Target, a Uma2 family endonuclease from an Anaerolineae bacterium (possibly one domain of it): MTVQQQLITAAQFWSMASLASDKQHELVKGELIEMPPPNRVNSILAAFLVYALRKHIEEAEIEGYVLGADGGYTLSEMDVRVPDVSFIFKSRLPNPADREAIIAPDIAVEVISPSETPRLVHEKTALYLQAGTSLVWNIYPEDKIVEVWTSGDSNTLRMQMLDSTHTLTGGIILPKFSVAIDLIFKQIIP

Starting binder, a 126-residue nanobody (VHH): QVQLVESGGGLVQAGGSLRLSCAASGRTDRILVVGWFRQAPGKEREIVGAILTRIGDTYYADSVRGRVTISRDYAQNTVYLQMNSLKPEDTAVYYCAAAGPSDDESVTEESLYNYWGQGTQVTVSS

Predicted complex (target, then binder):
């Protein structure tokens, strides 16, 4: 018997019975990957960031969507990823119901669990940026740090590591957005 | 990549008006900021103003505040610099410049901008 993984497209992914499952899935280079159950710490931090982003775009009268952990993006014909939080300008997503449209968020936020290897984190970050995401925020609850990733020159990536003494900003995507990193991690203090 | 072409320069009398255009072509979907710079003979190049392409927010240098307006036409991938009440001190070569994603928020710094036009001459006579 030959063991093989049949690759599927994003279109096939969206049409599959994954819609009838209690489990969240991603499509990684054509392979269907079942995601681990979300943990409560990640959910608390994601909810706070949804609030911070929604509050900001309402106050600044910015036309955009803020998505929680259930909103997936078709990043290529073979990749569908689901960030913990995301932001996308409405002008870039004229039909939010079209899940098959190839589009990356403007900002992707991942709350990194201890079980995730640096390789997997870096692959996902690179995929977002390659697909057109402008900023990726990787949040490490145990270390109380935030990595801010952007595209650099000549197909390079740049990362800035921030700790509780710093402020997380929206760069040129959301230039007046700011939140103290200390405030982010205070959300999970017992 | 991105190509930027300025147009609309020329000779104008003091107190007059002029509109410069910056037409962008190529991979314009990644342009997040467009800036206008100018360089007078023998001086360093300086910011005139900038526009954030997603939200439309603008910045203007103090030397031109109240006299210039930056706008864009999304359908034509064109950014305009409207200059009014022109002074002889405004005589310079005007450049448009563009940048993509960056963790740097300083729209006034030349180092933010990856793409530059070739410039257009504006001459204001007394």
């Amino acid at each position: 018997m030959t063991v093989q993984q049949q690759l599927i497209t994003a279109a096939q992914f969206w049409s599959m019975a994954s819609l009838a499952s209690d489990k969240q899935h991603e499509l990684v280079k054509g392979e269907l990957i079942e995601m681990p159950p979300p943990n409560r710490v990640n959910s608390i931090l994601a909810a706070f960031l949804v609030y911070a982003l929604r509050k900001h775009i309402e106050e600044a009268e910015i036309e955009g969507y803020v998505l929680g952990a259930d909103g997936g993006y078709t990043l290529s014909e073979m990749d569908v990823r689901v960030p913990d939080v995301s932001f996308i300008f409405k002008s870039r997503l004229p039909n939010p119901a079209d899940r098959e449209a190839i589009i990356a968020p403007d900002i992707a936020v991942e709350v990194i669990s201890p079980s995730e290897t640096p390789r997997l984190v870096h692959e996902k970050t690179a995929l977002y940026l390659q697909a057109g995401t402008s900023l990726v925020w990787n949040i490490y609850p145990e270390d109380k740090i935030v990595e801010v990733w952007t595209s650099g020159d000549s197909n390079t990536l740049r990362m800035q590591m921030l700790d509780s003494t710093h402020t997380l900003t929206g760069g040129i995507i959301l230039p007046k957005f700011s939140v103290a990193i200390d405030l982010i991690f205070k959300q999970i203090i017992p | 990549q991105v190509q930027l072409v300025e147009s609309g320069g020329g000779l104008v009398q003091a107190g007059g008006s002029l509109r410069l255009s910056c037409a962008a072509s190529g991979r314009t979907d990644r342009i997040l900021v467009v800036g206008w710079f100018r360089q007078a003979p023998g001086k360093e190049r300086e910011i005139v103003g900038a526009i954030l392409t997603r939200i439309g927010d603008t910045y203007y240098a103090d030397s031109v505040r109240g006299r210039v307006t930056i706008s864009r036409d999304y359908a034509q991938n064109t950014v305009y610099l409207q200059m009014n009440s022109l002074k002889p001190e405004d005589t310079a070569v005007y450049y448009c410049a563009a940048a993509g994603p960056s963790d740097d928020e300083s729209v006034t710094e030349e180092s933010l901008y990856n793409y530059w036009g070739q410039g257009t001459q504006v001459t204001v006579s007394s």

The site centered on a target loop running from G171 to K176, whose I172, I173 and P175 offered hydrophobic surface. Nearby were F89 and D106 on strands, R92 in a helix, and I62 and S134 in other loops. All structures and outcomes here came from computer prediction, and none were measured at the bench. Numbering is sequential along each chain, with no antibody scheme applied.

At the start, the binder's L32 in CDR1 lay against target I172 and I173. In CDR2, L52 rested on P175, I55 reached I62, F89 and P175, and R54 leaned on F89, forming a salt bridge with D106 while sitting close to the like charge of R92. In CDR3, P101 met target S134, and E105 lay on G171 and hydrogen-bonded to T169.

## Design 1: E105F

With E105F in CDR3, the nanobody was predicted to bind far worse than the starting design. The glutamate had hydrogen-bonded to target T169 and rested on G171. Phenylalanine cannot make that bond, and its rigid ring may have fitted poorly against the loop. No reliable pose emerged to test either idea, and the change was dropped.

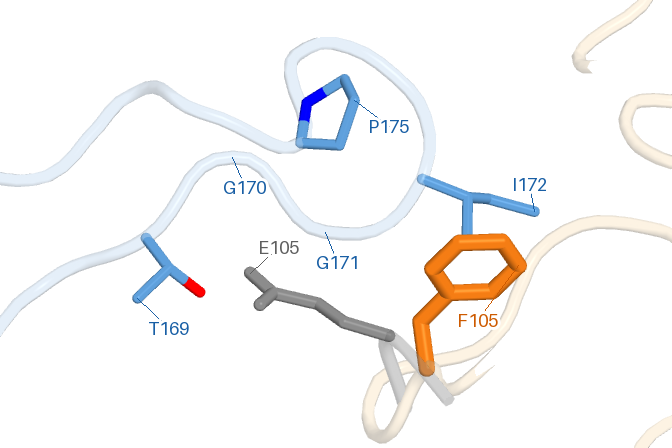
E105F laid onto the earlier design's pose near target T169, G171, I172 and P175, with the old side chain gray, the new one orange and the target's residues blue. Each close-up shows one of several predicted models, with close polar atoms joined by dashes; the description keeps to bonds found in a majority of the models.

## Design 2: V107I

V107I, also in CDR3, was predicted to be neutral. The valine had no consistent contact with the target, and the longer isoleucine only grazed target I172. That apparently added too little to matter here, so the starting design stayed in place.

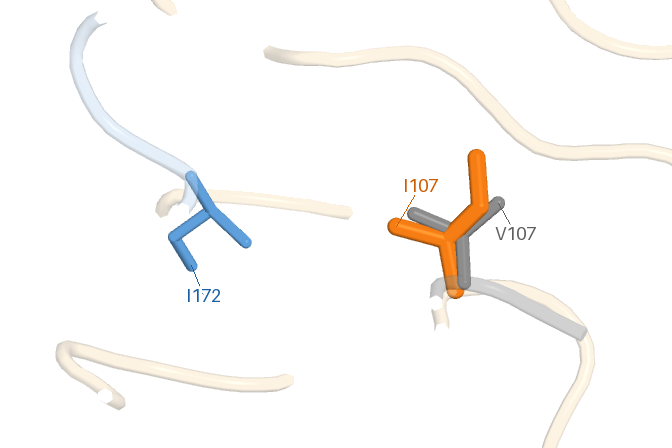
V107I beside target I172.

## Design 3: V33L

The CDR1 change V33L was expected to give a stronger binder. Valine had only brushed target I172, whereas leucine reached far enough to pack against it, plausibly burying more of that hydrophobic side chain. Elsewhere, the binder's S102 settled onto I172 and D103 onto V148, while R54 came to lie against R92 and lost its salt bridge with target D106. This became the best design so far, and L33 was carried forward.

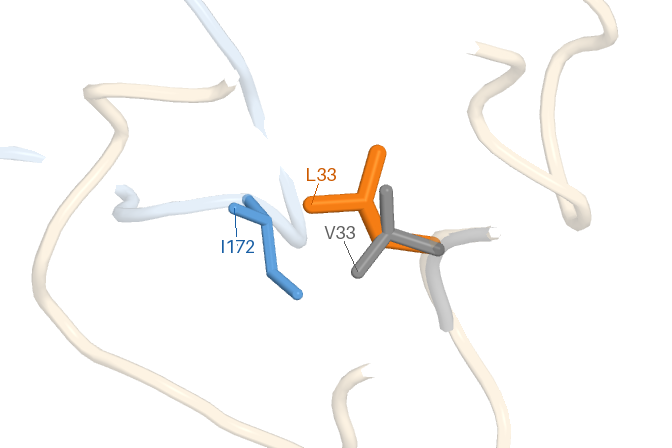
V33L next to target I172.

## Design 4: N114Y

N114Y, near the end of CDR3, scored below the best design so far and was not kept. Both side chains made only glancing contact with target D153, so the ring gained nothing. Farther away, the binder's R30 and E105 lost hydrogen bonds to the backbones of target G132 and K176, respectively. The cost may therefore have been indirect, through a shift in how the loops sat.

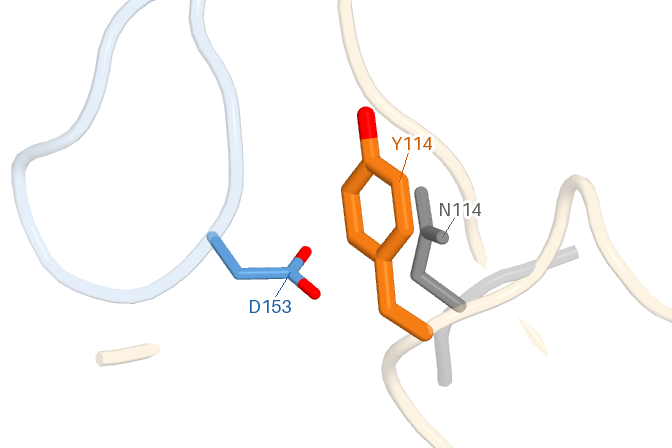
N114Y near target D153.

## Design 5: D104L and V107I

Combining D104L and V107I in CDR3 was predicted to be strongly deleterious. D104 had skimmed target G171 and I172, V107 had skimmed I172, and the variant could not be placed with confidence. Since V107I had been harmless in design 2, suspicion fell on the hydrophobic leucine, but the background differed and D104L was never tried alone. Neither change was retained.

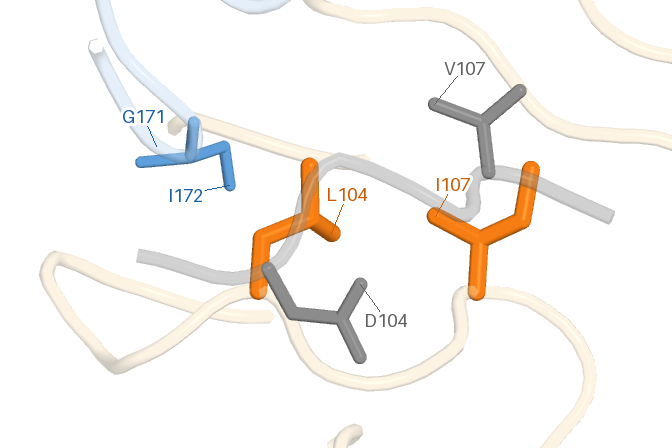
D104L and V107I near target G171 and I172.

## Design 6: D103A

D103A in CDR3 scored level with the best design so far. The aspartate had packed on target V148 and used its backbone to hydrogen-bond to T169. Alanine merely brushed those residues, along with L135, T150, Q160 and G171. Meanwhile, the binder's E105 gained a hydrogen bond to T169 and contact with P175, and gave up its bond to the K176 backbone. The gains and losses may have canceled out, and D103 stayed.

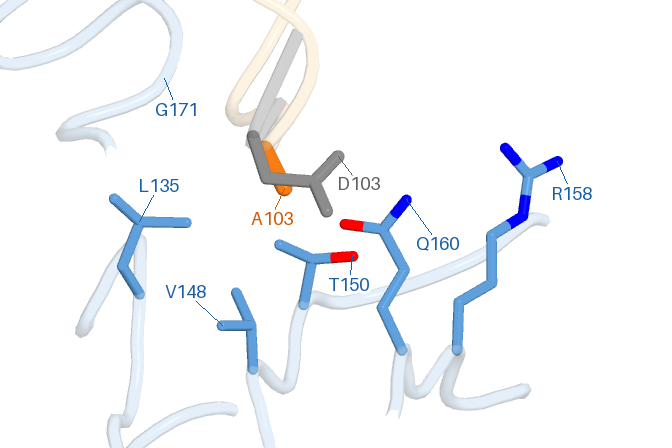
D103A among target L135, V148, T150, R158, Q160 and G171.

## Design 7: G100F and S102T

The CDR3 pair G100F and S102T was expected to make a much weaker binder. G100 had been in light contact with target I172, while S102 packed against it and shared a backbone-to-backbone hydrogen bond with it. The variant had no dependable pose. Glycine permits backbone shapes that other residues disfavor, and threonine adds a branch close to the main chain, so either change could have distorted the loop. Both were discarded.

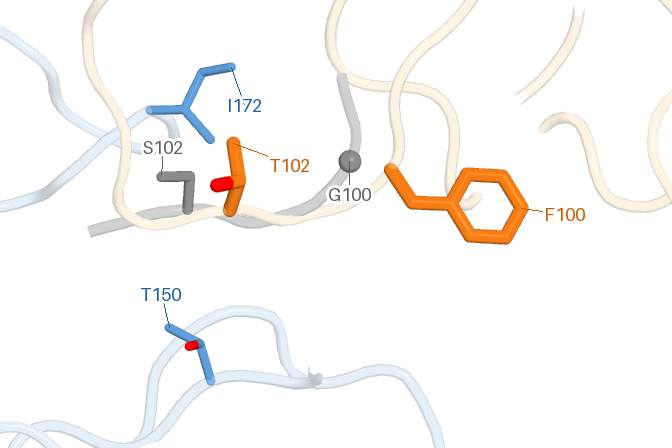
G100F and S102T with target T150 and I172.

## Design 8: L32Y and L52F

With L32Y in CDR1 and L52F in CDR2, the nanobody was predicted to bind better. Y32 kept the leucine's contacts with target I172 and I173, extended to F89 and S134, and hydrogen-bonded to D106 and S134. Tyrosine suits such a mixed surface because its ring covers nonpolar side chains while its hydroxyl can pair with polar ones. F52 lay on I172 and P175, just as L52 had.

The new contacts pointed toward Y32, although this design could not separate the two changes. Both went forward in the new best design so far.

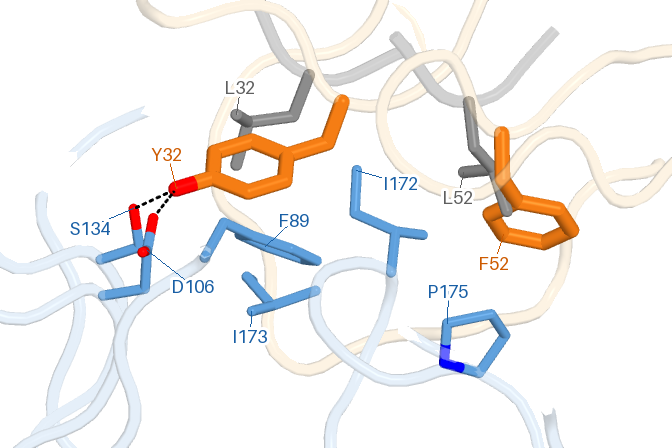
L32Y and L52F against target F89, D106, S134, I172, I173 and P175.

## Design 9: D104R

Reversing a CDR3 charge with D104R was predicted to be neutral. Like aspartate, arginine hardly met target G171 and I172, and the binder's E105 lost its bond to the K176 backbone without apparent cost. The sign of the charge seemed unimportant at this peripheral position. D104 was left as it was.

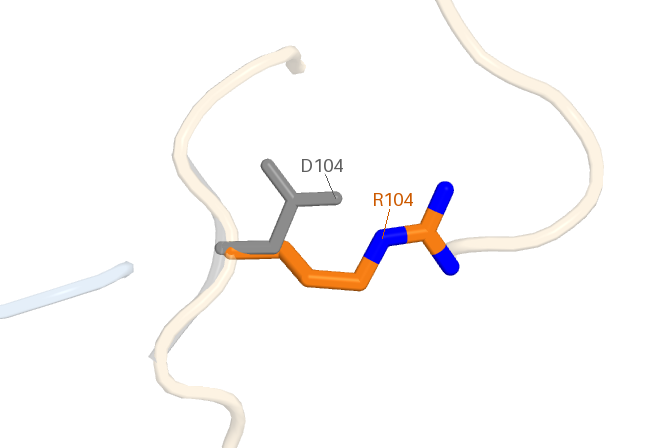
D104R, with no target residue close enough to be drawn.

## Design 10: V107I

V107I in CDR3, now on the background carrying Y32, L33 and F52, was predicted to be beneficial. Once again, isoleucine just reached target I172 where valine had no stable contact. The binder's E105 came to rest on T169 and lost its hydrogen bond to the K176 backbone.

These small shifts did not clearly explain the gain. Given the neutral result in design 2, the value of I107 seemed to depend on the surrounding sequence. It was kept in the new best design so far.

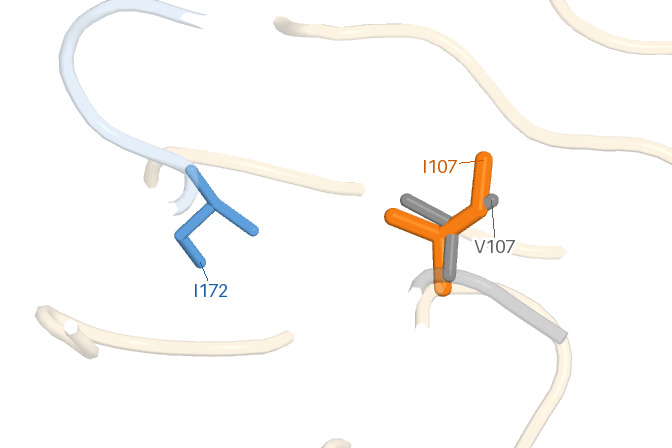
V107I alongside target I172.

## Design 11: R30T and S102T

R30T in CDR1 together with S102T in CDR3 scored below the best design so far. The long arginine had lain on target G132 and hydrogen-bonded to its backbone, and the short threonine lost touch with the target. T102 preserved the serine's packing and backbone bond with I172. The visible loss was thus at position 30, though a cost from T102 could not be excluded. Neither change survived.

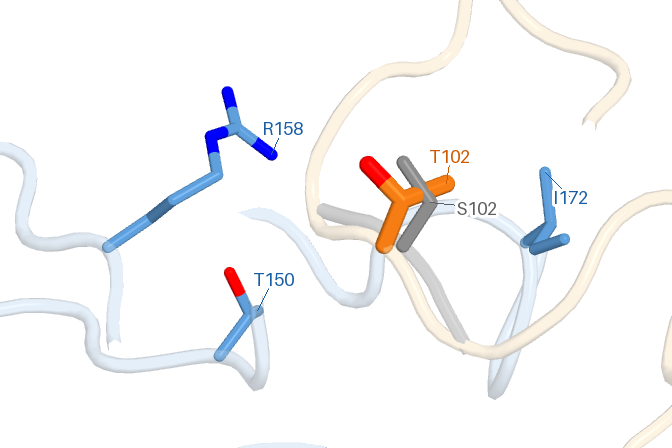
S102T near target T150, R158 and I172.

## Design 12: Y32N

Y32N in CDR1 was expected to yield a weaker binder and was set aside. Asparagine held on to target I172 but lost the packing on F89, S134 and I173, as well as the hydrogen bonds to D106 and S134. Because this change came alone, it showed that the tyrosine mattered in the prediction. Polarity by itself was evidently insufficient without the ring's reach and surface.

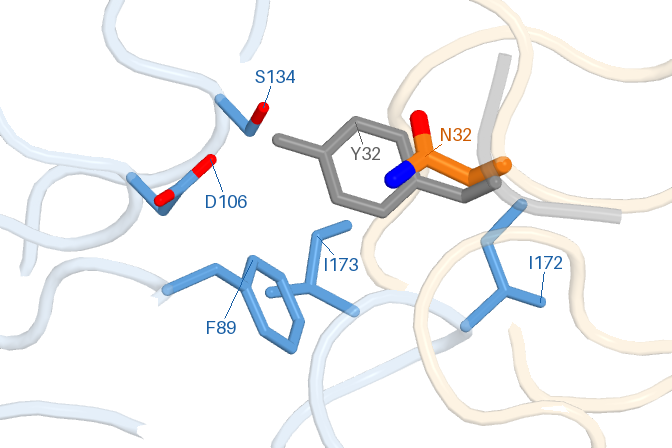
Y32N with target F89, D106, S134, I172 and I173.

## Design 13: Y32P and S102Y

The nanobody was predicted to bind much worse with Y32P in CDR1 and S102Y in CDR3, and no trustworthy pose was found. Proline removed the ring that had spanned target F89, S134, I172 and I173, along with the hydroxyl, and it restricts the backbone too. Tyrosine at 102 put a large group where the binder's main chain had bonded to I172. Either could have been disruptive, and both were dropped.

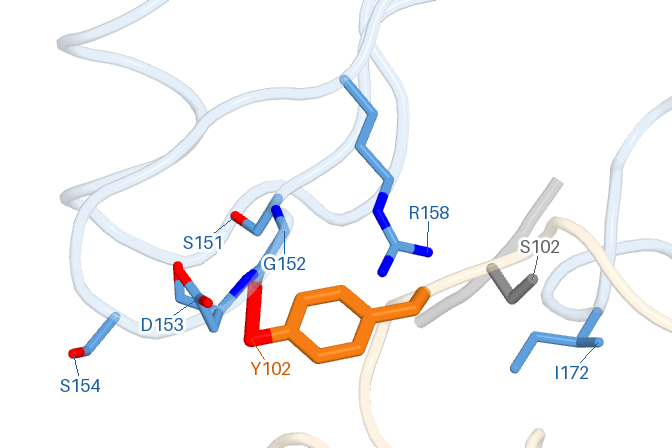
S102Y near target S151, G152, D153, S154, R158 and I172.

## Design 14: F52N and D104T

F52N in CDR2 with D104T in CDR3 was predicted to be deleterious. N52 hydrogen-bonded to the backbone of target I172 but gave up the phenylalanine's packing on I172 and P175. T104 went from a marginal contact to a backbone-to-backbone bond with I172, and the binder's R54 slipped off R92. One reading is that new hydrogen bonds, which must compete with water, did not repay the lost hydrophobic cover. The changes were not tested separately, and neither was kept.

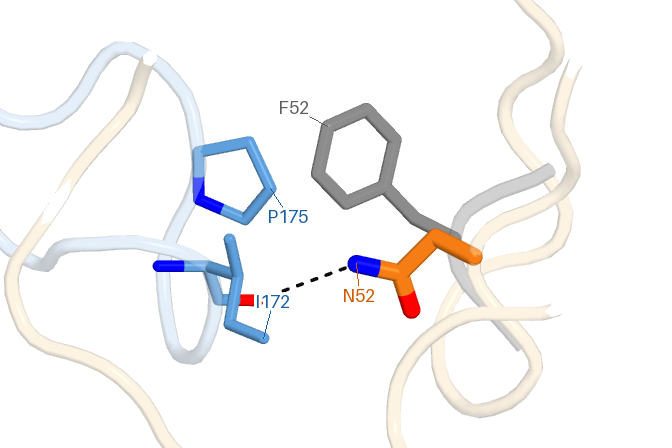
F52N beside target I172 and P175.

## Design 15: S102A

S102A in CDR3 scored below the best design so far, so the serine stayed. Alanine kept both the packing and the backbone bond with target I172. The binder's E105 moved from T169 to P175 and regained its bond to the K176 backbone. The contacts offered no clear explanation, though the serine hydroxyl may have helped hold CDR3 in shape.

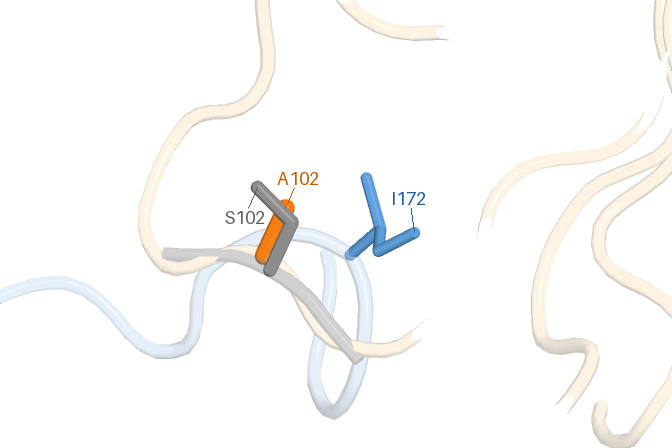
S102A next to target I172.

## Design 16: F52L and R54Y

Two CDR2 changes, F52L and R54Y, gave what was expected to be a stronger binder. The restored leucine covered target I172 and P175 as phenylalanine had. Y54 kept the arginine's packing on F89 and R92 without placing a positive charge beside R92. Elsewhere, the binder's E105 gained P175, while I55 lost its packing on P175, S102 on I172 and D103 on V148.

Relief of charge repulsion was a plausible reason, especially as R54 had lost its salt bridge in design 3, but neither change was isolated. Both were kept.

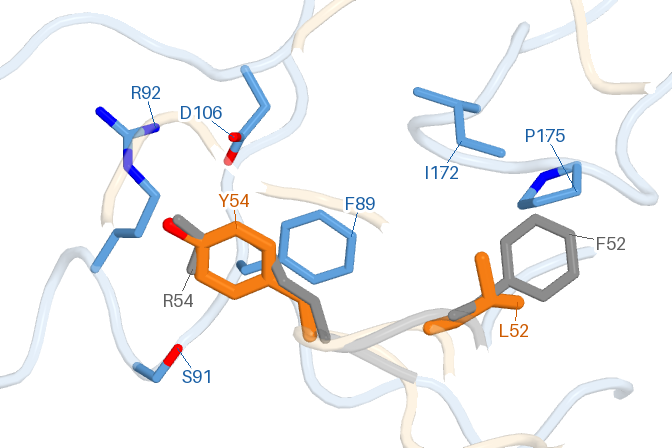
F52L and R54Y with target F89, S91, R92, D106, I172 and P175.

## The resulting nanobody

Design 16 was the best overall. It differed from the start by L32Y, V33L, R54Y and V107I, had a confidently modelled interface, and was predicted to bind far better.

Final sequence: QVQLVESGGGLVQAGGSLRLSCAASGRTDRIYLVGWFRQAPGKEREIVGAILTYIGDTYYADSVRGRVTISRDYAQNTVYLQMNSLKPEDTAVYYCAAAGPSDDESITEESLYNYWGQGTQVTVSS

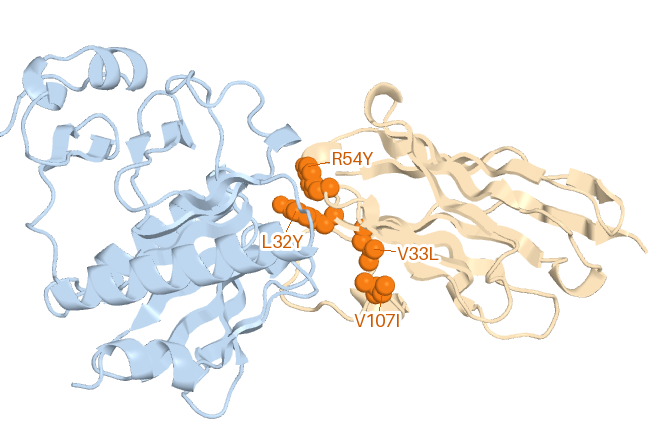
The whole final complex, with the target pale blue, the binder pale orange and the side chains that differ from the start as orange spheres.

The predictions favored hydrophobic cover around target I172, I173 and P175. On the binder, that meant leucine at 33, leucine or phenylalanine at 52, and tyrosine at 32, which also reached the target's polar D106 and S134. Isoleucine at 107 helped in one background. Around target F89, the favored design used I55 and an uncharged aromatic at 54, next to R92.

The predictions also favored keeping the binder's R30 within reach of target G132, serine at 102 with its backbone bonded to I172, and glutamate at 105 against G171 and P175. P101 lay on S134 but was never varied. Position 103 tolerated alanine, and 104 tolerated arginine.

The things to avoid were shrinking Y32 and putting aromatic rings at 105 or 114. On less certain evidence from paired changes, so were bulk at 100 or 102, leucine at 104, a small polar residue at 52, and a positive charge facing target R92.